# Interface changes in a minibinder against a Pseudonocardia biotin/lipoyl-containing protein

The starting design is a helical minibinder of 75 residues that rests its first and third helices against strands and loops of the target, a biotin/lipoyl-containing protein from Pseudonocardia. All structures and binding effects described here are computed, not measured.

Target sequence: MAELVVPRLGVSVTTVTIVEWLAEDGASVLAGDPVLTVATDKTEVEIEAVADGVLRHGAEPESDHPVGAVIGAID

Starting design: QNRGRTPAARARRVRRLRRRFHRLLDKSAPEFPPEMVELFRAAVNEYSTEEELRQLSMRLRAARKLFRALRAARQ

A model of the two together, with the target as the first chain:
């Protein structure tokens, strides 16, 4: 099981907005697959699966989360 | 693997980003003056690159944040 966390995207970035899940909750994903888009005030970033497994959504689109918050998992 | 770098893959990402923007605009529309919603609808049809569509989404979120802050200050 691997946790998906809000990554550090810049020295001044403290929170991100969840933009959209690119894979469905419960879908099988492979390492390197884009699974989530998040946004800061300056940019959007696609988060990739860090492992093979079953994706679990842990955050709703358009919700805000601090850097380091757990926003999903890959089982 | 070159899956994310082909012209077809880029076209798919553009179409996805355009649909995503329409969903975001529809969900956010009650928070904006009607003429601003119309401007966003027109702008999304003029843009054709991933970067332009991502920037438009970020501008919408920034505007939404501003209107929310202004509304809160008037309370």
């Amino acid at each position: 099981m691997a946790e998906l966390v809000v990554p550090r995207l810049g020295v001044s970035v403290t929170t991100v907005t969840i933009v959209e899940w690119l894979a469905e909750d419960g879908a099988s994903v492979l390492a390197g697959d884009p699974v989530l888009t998040v946004a800061t005030d300056k940019t959007e970033v696609e988060i990739e699966a860090v492992a093979d497994g079953v994706l679990r959504h842990g955050a709703e689109p358009e919700s805000d989360h601090p850097v380091g918050a757990v926003i999903g998992a890959i089982d | 693997q070159n899956r994310g770098r082909t012209p077809a893959a880029r076209a798919r990402r553009v179409r996805r980003l355009r649909r995503r923007f329409h969903r975001l605009l529809d969900k956010s529309a009650p928070e904006f003056p009607p003429e601003m919603v119309e401007l966003f609808r027109a702008a999304v049809n003029e843009y054709s690159t991933e970067e332009e569509l991502r920037q438009l989404s970020m501008r919408l979120r920034a505007a939404r944040k501003l209107f929310r802050a202004l509304r809160a200050a008037r309370q």

From helix 1, Arg20 lies against target Val19 and Glu20 and forms salt bridges with target Glu20 and Glu44, while Arg23 also pairs with target Glu20. From helix 3, Arg54 pairs with target Glu44 and Glu46, Arg61 with target Glu44 and Glu62, and Arg64 with target Glu62. Arg61 also touches target Val19, and Met58 covers the target loop from Asp41 to Thr43.

Each mutant is compared with the parent sequence, the best design at that point. Residues belong to the binder unless marked as the target's.

## 1. Arg16His

Arg16His, in helix 1, greatly raises predicted affinity. The arginine only grazes target Glu20, whereas histidine rests against it and forms a hydrogen bond. Lys27 also gains contact with target Glu62. The compact ring may fit beside Glu20 better than a long, flexible side chain. The change is carried forward.

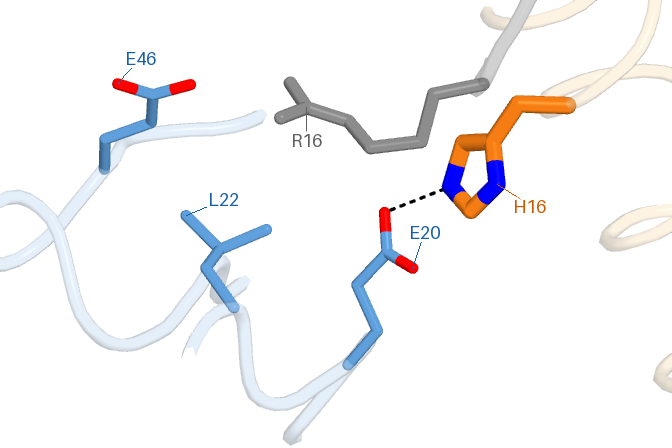
Arg16His near target Glu20, Leu22 and Glu46, with the old side chain gray, the new one orange and target residues blue. The close-ups each come from a single predicted structure, whose polar contacts are dashed; the text follows the consensus of the predictions, so the two can differ.

## 2. Leu24Thr, Arg54Lys and Lys65Phe

The predicted affinity of the Leu24Thr, Arg54Lys and Lys65Phe mutant decreases sharply. In the parent sequence, Leu24 of helix 1 leans on target Glu62, Arg54 pairs with target Glu44, and Lys65 of helix 3 brushes target Asp41. The mutant cannot be placed reliably on the target. Shorter side chains at 24 and 54 or the lost charge at 65 could be responsible, and none of the changes is kept.

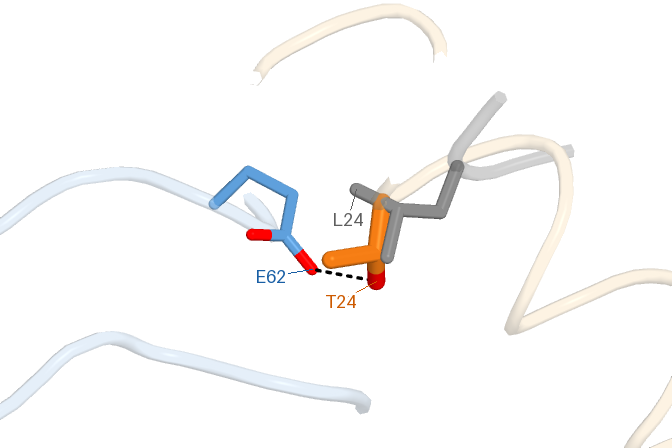
Leu24Thr beside target Glu62.

## 3. Arg20Gln, Leu24Ile and Arg68Glu

Together, Arg20Gln, Leu24Ile and Arg68Glu are predicted to be strongly affinity-reducing. No dependable binding mode emerges. Neutral glutamine cannot reproduce the salt bridges from Arg20 to target Glu20 and Glu44, and isoleucine may fit differently against target Glu62. Arg68 in helix 3 has no lasting contact, although a negative charge there may be unwelcome near an acidic surface. The parent sequence stands.

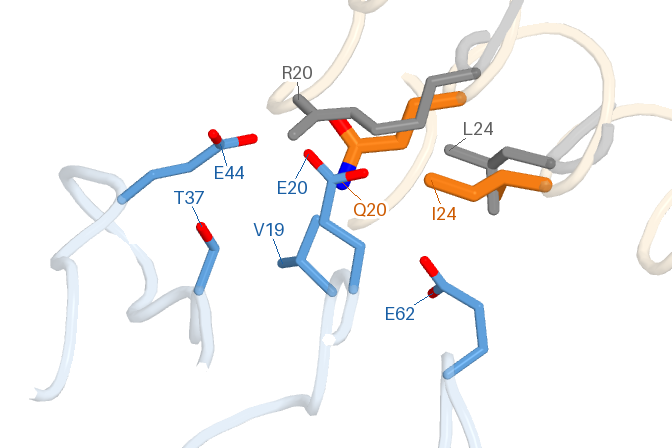
Arg20Gln and Leu24Ile, overlaid on the parent's pose, with target Val19, Glu20, Glu44 and Glu62.

## 4. Arg61Lys

The outcome of Arg61Lys is a large loss of predicted binding. Arg61 bridges target Glu44 and Glu62, and with lysine the binder's position becomes uncertain. Because the charge is preserved, the site probably depends on the reach of arginine and its broad guanidinium group, which can donate hydrogen bonds in several directions. Arg61 is retained.

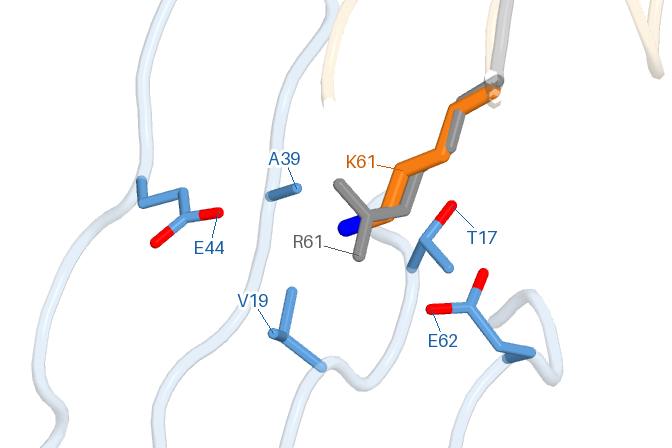
Arg61Lys, overlaid on the parent's pose, with target Thr17, Val19, Glu44 and Glu62.

## 5. Leu24Trp and Arg68Gln

All told, the Leu24Trp and Arg68Gln mutant is expected to bind far more weakly. Leu24 touches target Glu62 in the parent sequence, Arg68 has no stable partner, and the mutant yields no trustworthy complex. Tryptophan may be too bulky here, but its effect cannot be separated from the loss of charge at 68. Both changes are dropped.

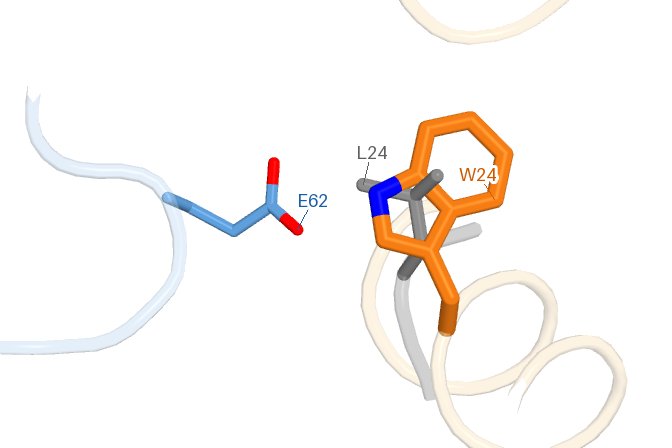
Leu24Trp beside target Glu62.

## 6. Val14Ala, Leu39Arg and Met58Ile

The predicted affinity conferred by Val14Ala, Leu39Arg and Met58Ile exceeds that of the parent sequence. Met58 at this stage touches target Lys42 and Thr43, and isoleucine extends the contact to target Asp41. Positions 14 (helix 1) and 39 (helix 2) make no persistent contact before or after, while Lys27 loses its contacts with target Glu62 and the backbone of target Pro61. A closer fit of branched isoleucine to the loop is plausible, though not tested alone. All three changes are carried forward.

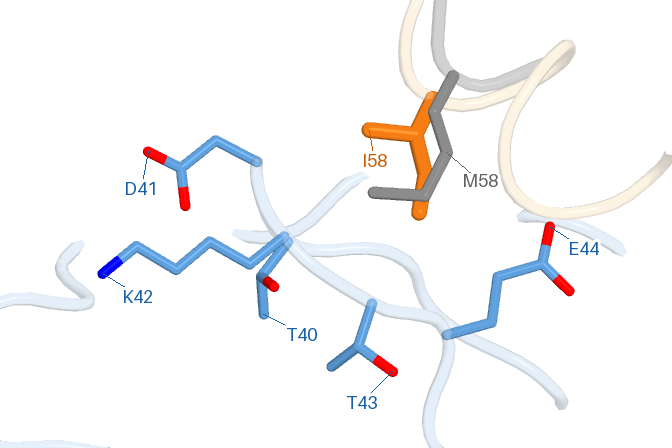
Met58Ile beside target residues Thr40 to Glu44.

## 7. Arg10Ile, His16Arg and Ile58Val

Combining Arg10Ile, His16Arg and Ile58Val lowers computed affinity. Position 16 trades its hydrogen bond to target Glu20 for a salt bridge, the smaller Val58 loses target Asp41, and position 10 in helix 1 stays out of the interface. Leu24 also leaves target Glu62. New salt bridges from Arg13 and Arg54 to target Glu46, and contact between Arg61 and target Val19, apparently do not compensate. The parent sequence is kept.

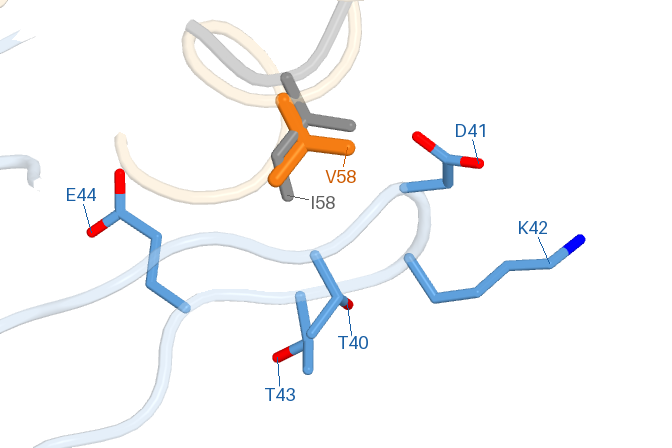
Ile58Val beside target residues Thr40 to Glu44.

## 8. Tyr47Arg and Ile58Val

The predicted affinity of the Tyr47Arg and Ile58Val mutant is roughly maintained. Loop position 47 does not engage the target with either residue. Val58 again loses target Asp41, while Arg54 gains target Glu46 and Arg61 gains target Val19. Valine thus seems tolerable, which suggests that the loss in mutant 7 owes more to its other changes, plausibly His16Arg. The parent sequence is unchanged.

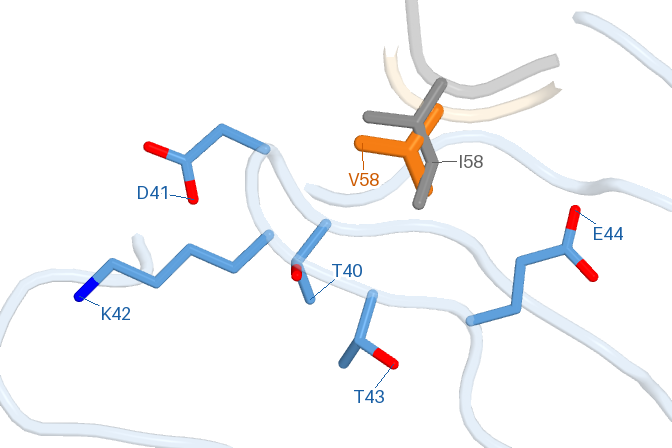
Ile58Val with target Asp41, Lys42 and Thr43.

## 9. Arg61Ala and Arg64Pro

The pair Arg61Ala and Arg64Pro is computed to be strongly affinity-reducing. The original arginines together engage target Thr17, Glu44 and Glu62, and without them no clear placement is found. Neither replacement can form a salt bridge, and proline may also distort helix 3. Neither is adopted.

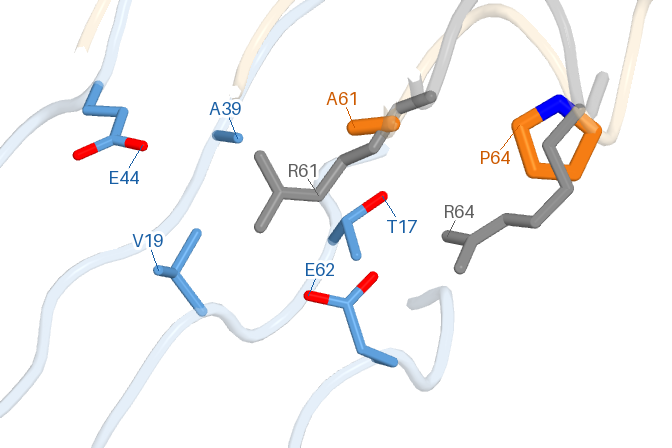
Arg61Ala and Arg64Pro, overlaid on the parent's pose, with target Thr17, Glu44 and Glu62.

## 10. Arg20Lys and Ile58Gln

Arg20Lys with Ile58Gln results in a large loss of modelled binding. In the parent sequence, Arg20 spans target Glu20 and Glu44 and Ile58 covers the target loop, whereas the mutant's arrangement is unresolved. Lysine may span the glutamates poorly, and polar glutamine may pack less well than isoleucine. Both are set aside.

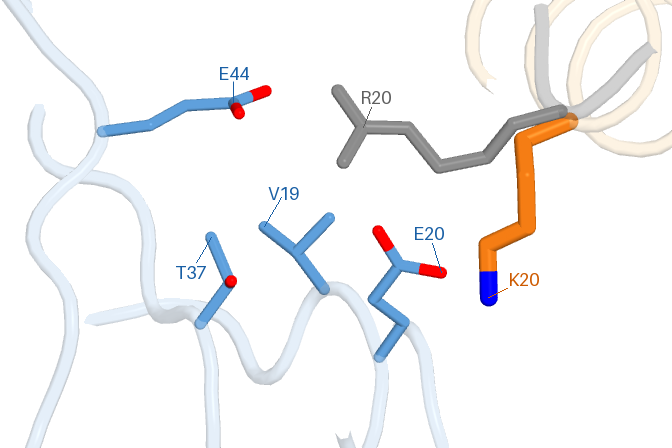
Arg20Lys, overlaid on the parent's pose, with target Val19, Glu20, Thr37 and Glu44.

## 11. Arg20Lys, Arg61Ile and Arg64Gln

Overall, the Arg20Lys, Arg61Ile and Arg64Gln mutant is predicted to bind much more weakly. It replaces arginines that pair with target Glu20, Glu44 and Glu62, and it cannot be positioned with confidence. Of these sites only 20 remains charged, probably too little to complement the acidic patch. The parent sequence remains in place.

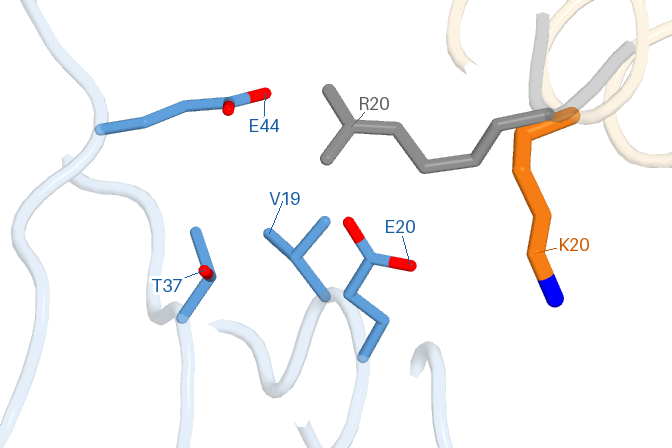
Arg20Lys, superimposed on the parent's pose, near target Val19, Glu20 and Glu44.

## 12. Arg20Gln

The predicted affinity conferred by Arg20Gln falls far below that of the parent sequence. Glutamine hydrogen bonds to target Glu20, but the salt bridges to target Glu20 and Glu44 and the packing against target Val19 disappear. A shorter, neutral donor appears inadequate, and this change alone could account for much of the loss in mutant 3. Arg20 is retained.

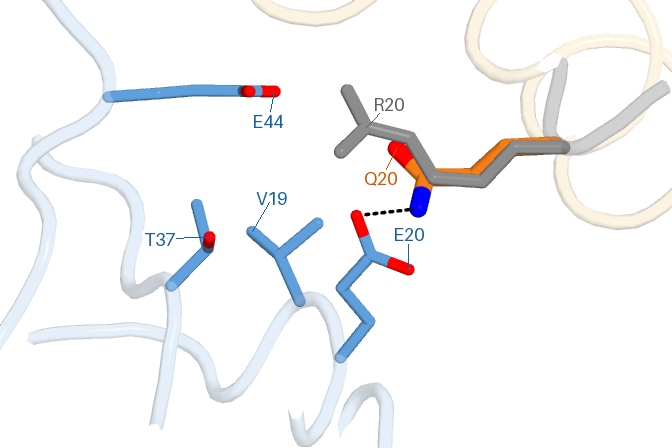
Arg20Gln with target Val19, Glu20, Thr37 and Glu44.

## 13. Gln1Asn and Ala62Val

Gln1Asn together with Ala62Val raises predicted affinity. Ala62 in helix 3 makes no consistent contact, but the larger valine reaches target Asp41. Lys65 now forms a salt bridge with that aspartate, Ile58 extends to target Glu44, and Arg61 touches target Val19. The N-terminal residue stays out of the interface, so valine is the likelier contributor, although the changes are not separated. Both are carried forward.

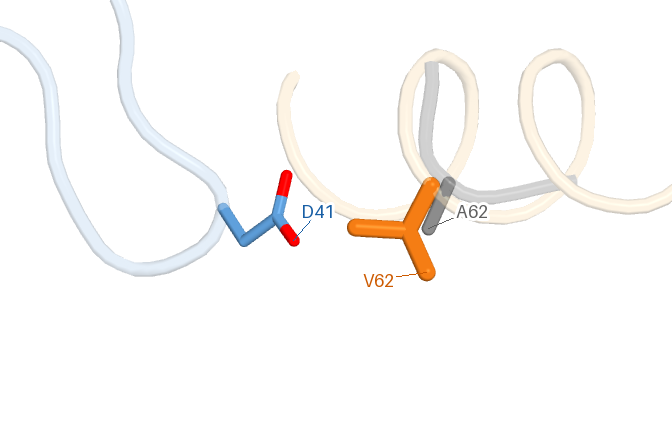
Ala62Val beside target Asp41.

## 14. Arg64Ala

The Arg64Ala mutant's computed affinity decreases. Alanine gives up the salt bridge to target Glu62. Lys65 also leaves target Asp41 for a hydrogen bond with target Thr17 and a salt bridge with target Asp64, and Arg54 gains target Glu46. These new interactions seem not to make up for those lost, and Arg64 stays.

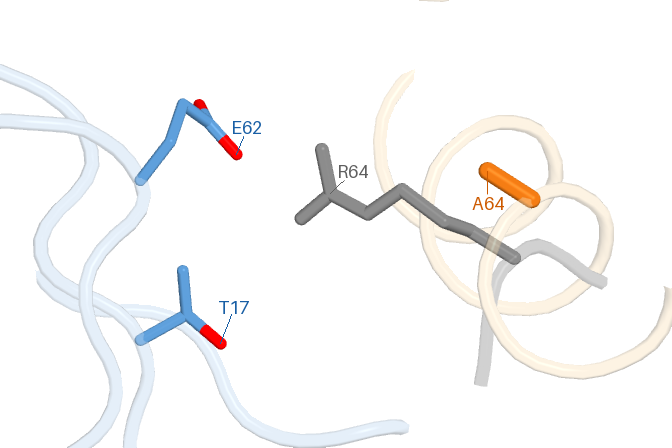
Arg64Ala with target Thr17 and Glu62.

## 15. Arg64His

Arg64His is predicted to be affinity-reducing. Histidine, shorter and mostly uncharged, does not hold target Glu62, and Lys65 again shifts from target Asp41 to target Thr17 and Asp64. The resemblance to alanine suggests that position 64 needs length and charge rather than bulk alone. The change is not kept.

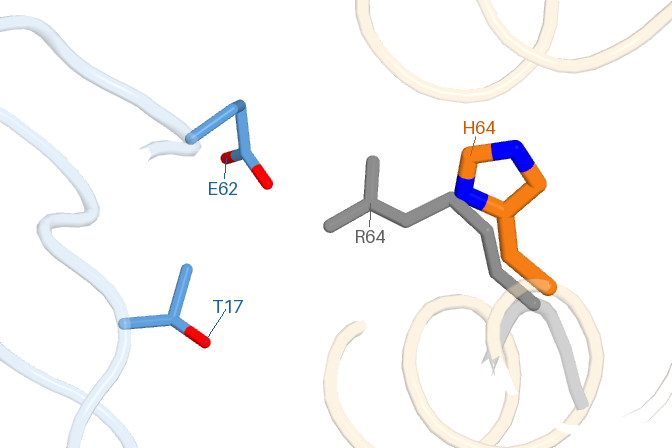
Arg64His with target Thr17 and Glu62.

## 16. Arg61His and Arg64Gln

The outcome of Arg61His with Arg64Gln is a severe loss of predicted binding. In the parent sequence, Arg61 lies across target Thr17 and Val19 and bridges target Glu44 and Glu62, with Arg64 also pairing with the latter. No reliable complex is obtained, which suggests that polar groups cannot stand in for these arginines. Both arginines are retained.

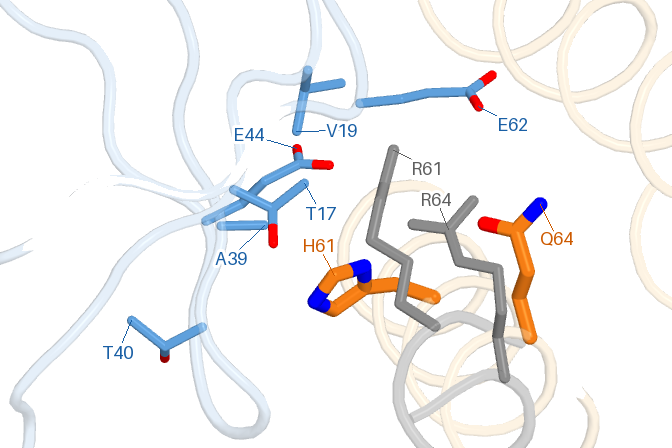
Arg61His and Arg64Gln with target Thr17, Val19, Glu44 and Glu62.

## 17. Ile58Thr

The Ile58Thr mutant is expected to bind more weakly. Isoleucine covers target Asp41 through Glu44, whereas threonine keeps only target Asp41 and Lys42. Both side chains branch at the beta carbon, so the loss probably reflects threonine's smaller nonpolar surface. Ile58 stays.

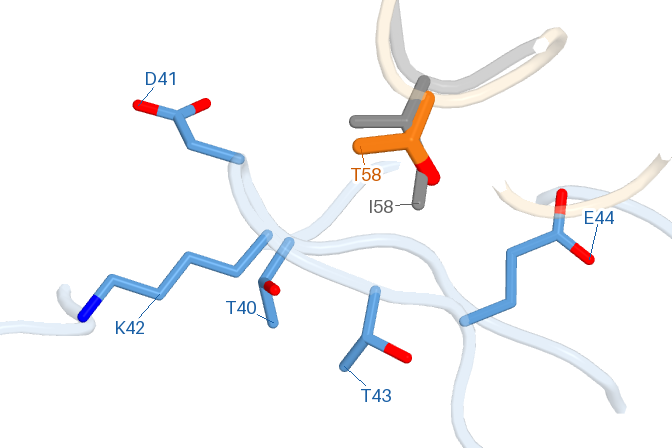
Ile58Thr beside target residues Thr40 to Glu44.

## 18. Val62Asp

The modelled affinity conferred by Val62Asp trails that of the parent sequence. Valine rests on target Asp41, but aspartate scarcely meets it, presumably because the like charges repel. The contacts gained in mutant 13 also vanish: Lys65 with target Asp41, Ile58 with target Glu44, and Arg61 with target Val19. Val62 is retained.

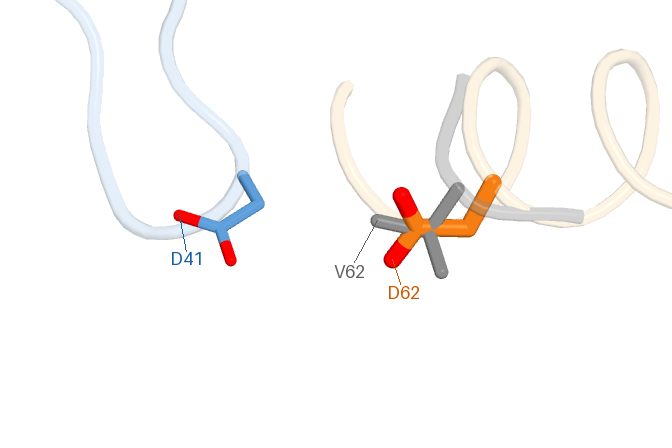
Val62Asp beside target Asp41.

## The final design and what the target favors

The best design is mutant 13, which is predicted to bind far more strongly than the starting design, with a confidently modelled interface. It carries Gln1Asn, Val14Ala, Arg16His, Leu39Arg, Met58Ile and Ala62Val.

Final design: NNRGRTPAARARRARHLRRRFHRLLDKSAPEFPPEMVERFRAAVNEYSTEEELRQLSIRLRVARKLFRALRAARQ

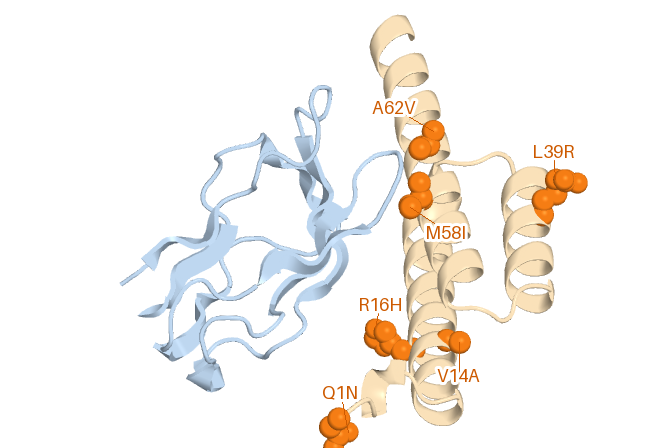
The whole final complex, with the target pale blue, the binder pale orange and side chains that differ from the start shown as orange spheres.

The predictions favor arginines facing target Glu20, Glu44 and Glu62. Among single changes, those at Arg20 and Arg61 cost the most, and even lysine does not substitute at 61. Arg64 makes a smaller but clear contribution at target Glu62. Arg54 against target Glu44 and Leu24 against target Glu62 appear worth keeping, although they are only changed alongside other residues. Arginine is not preferred everywhere, since position 16 favors a histidine hydrogen bonded to target Glu20.

Against the target loop around Asp41, the predictions favor branched nonpolar side chains: isoleucine at 58, where valine also seems tolerated, and valine at 62, with Lys65 pairing with the aspartate. They argue against shortening or neutralizing the central arginines, placing a polar residue at 58 or an acidic one at 62, and, less certainly, adding bulk at 24.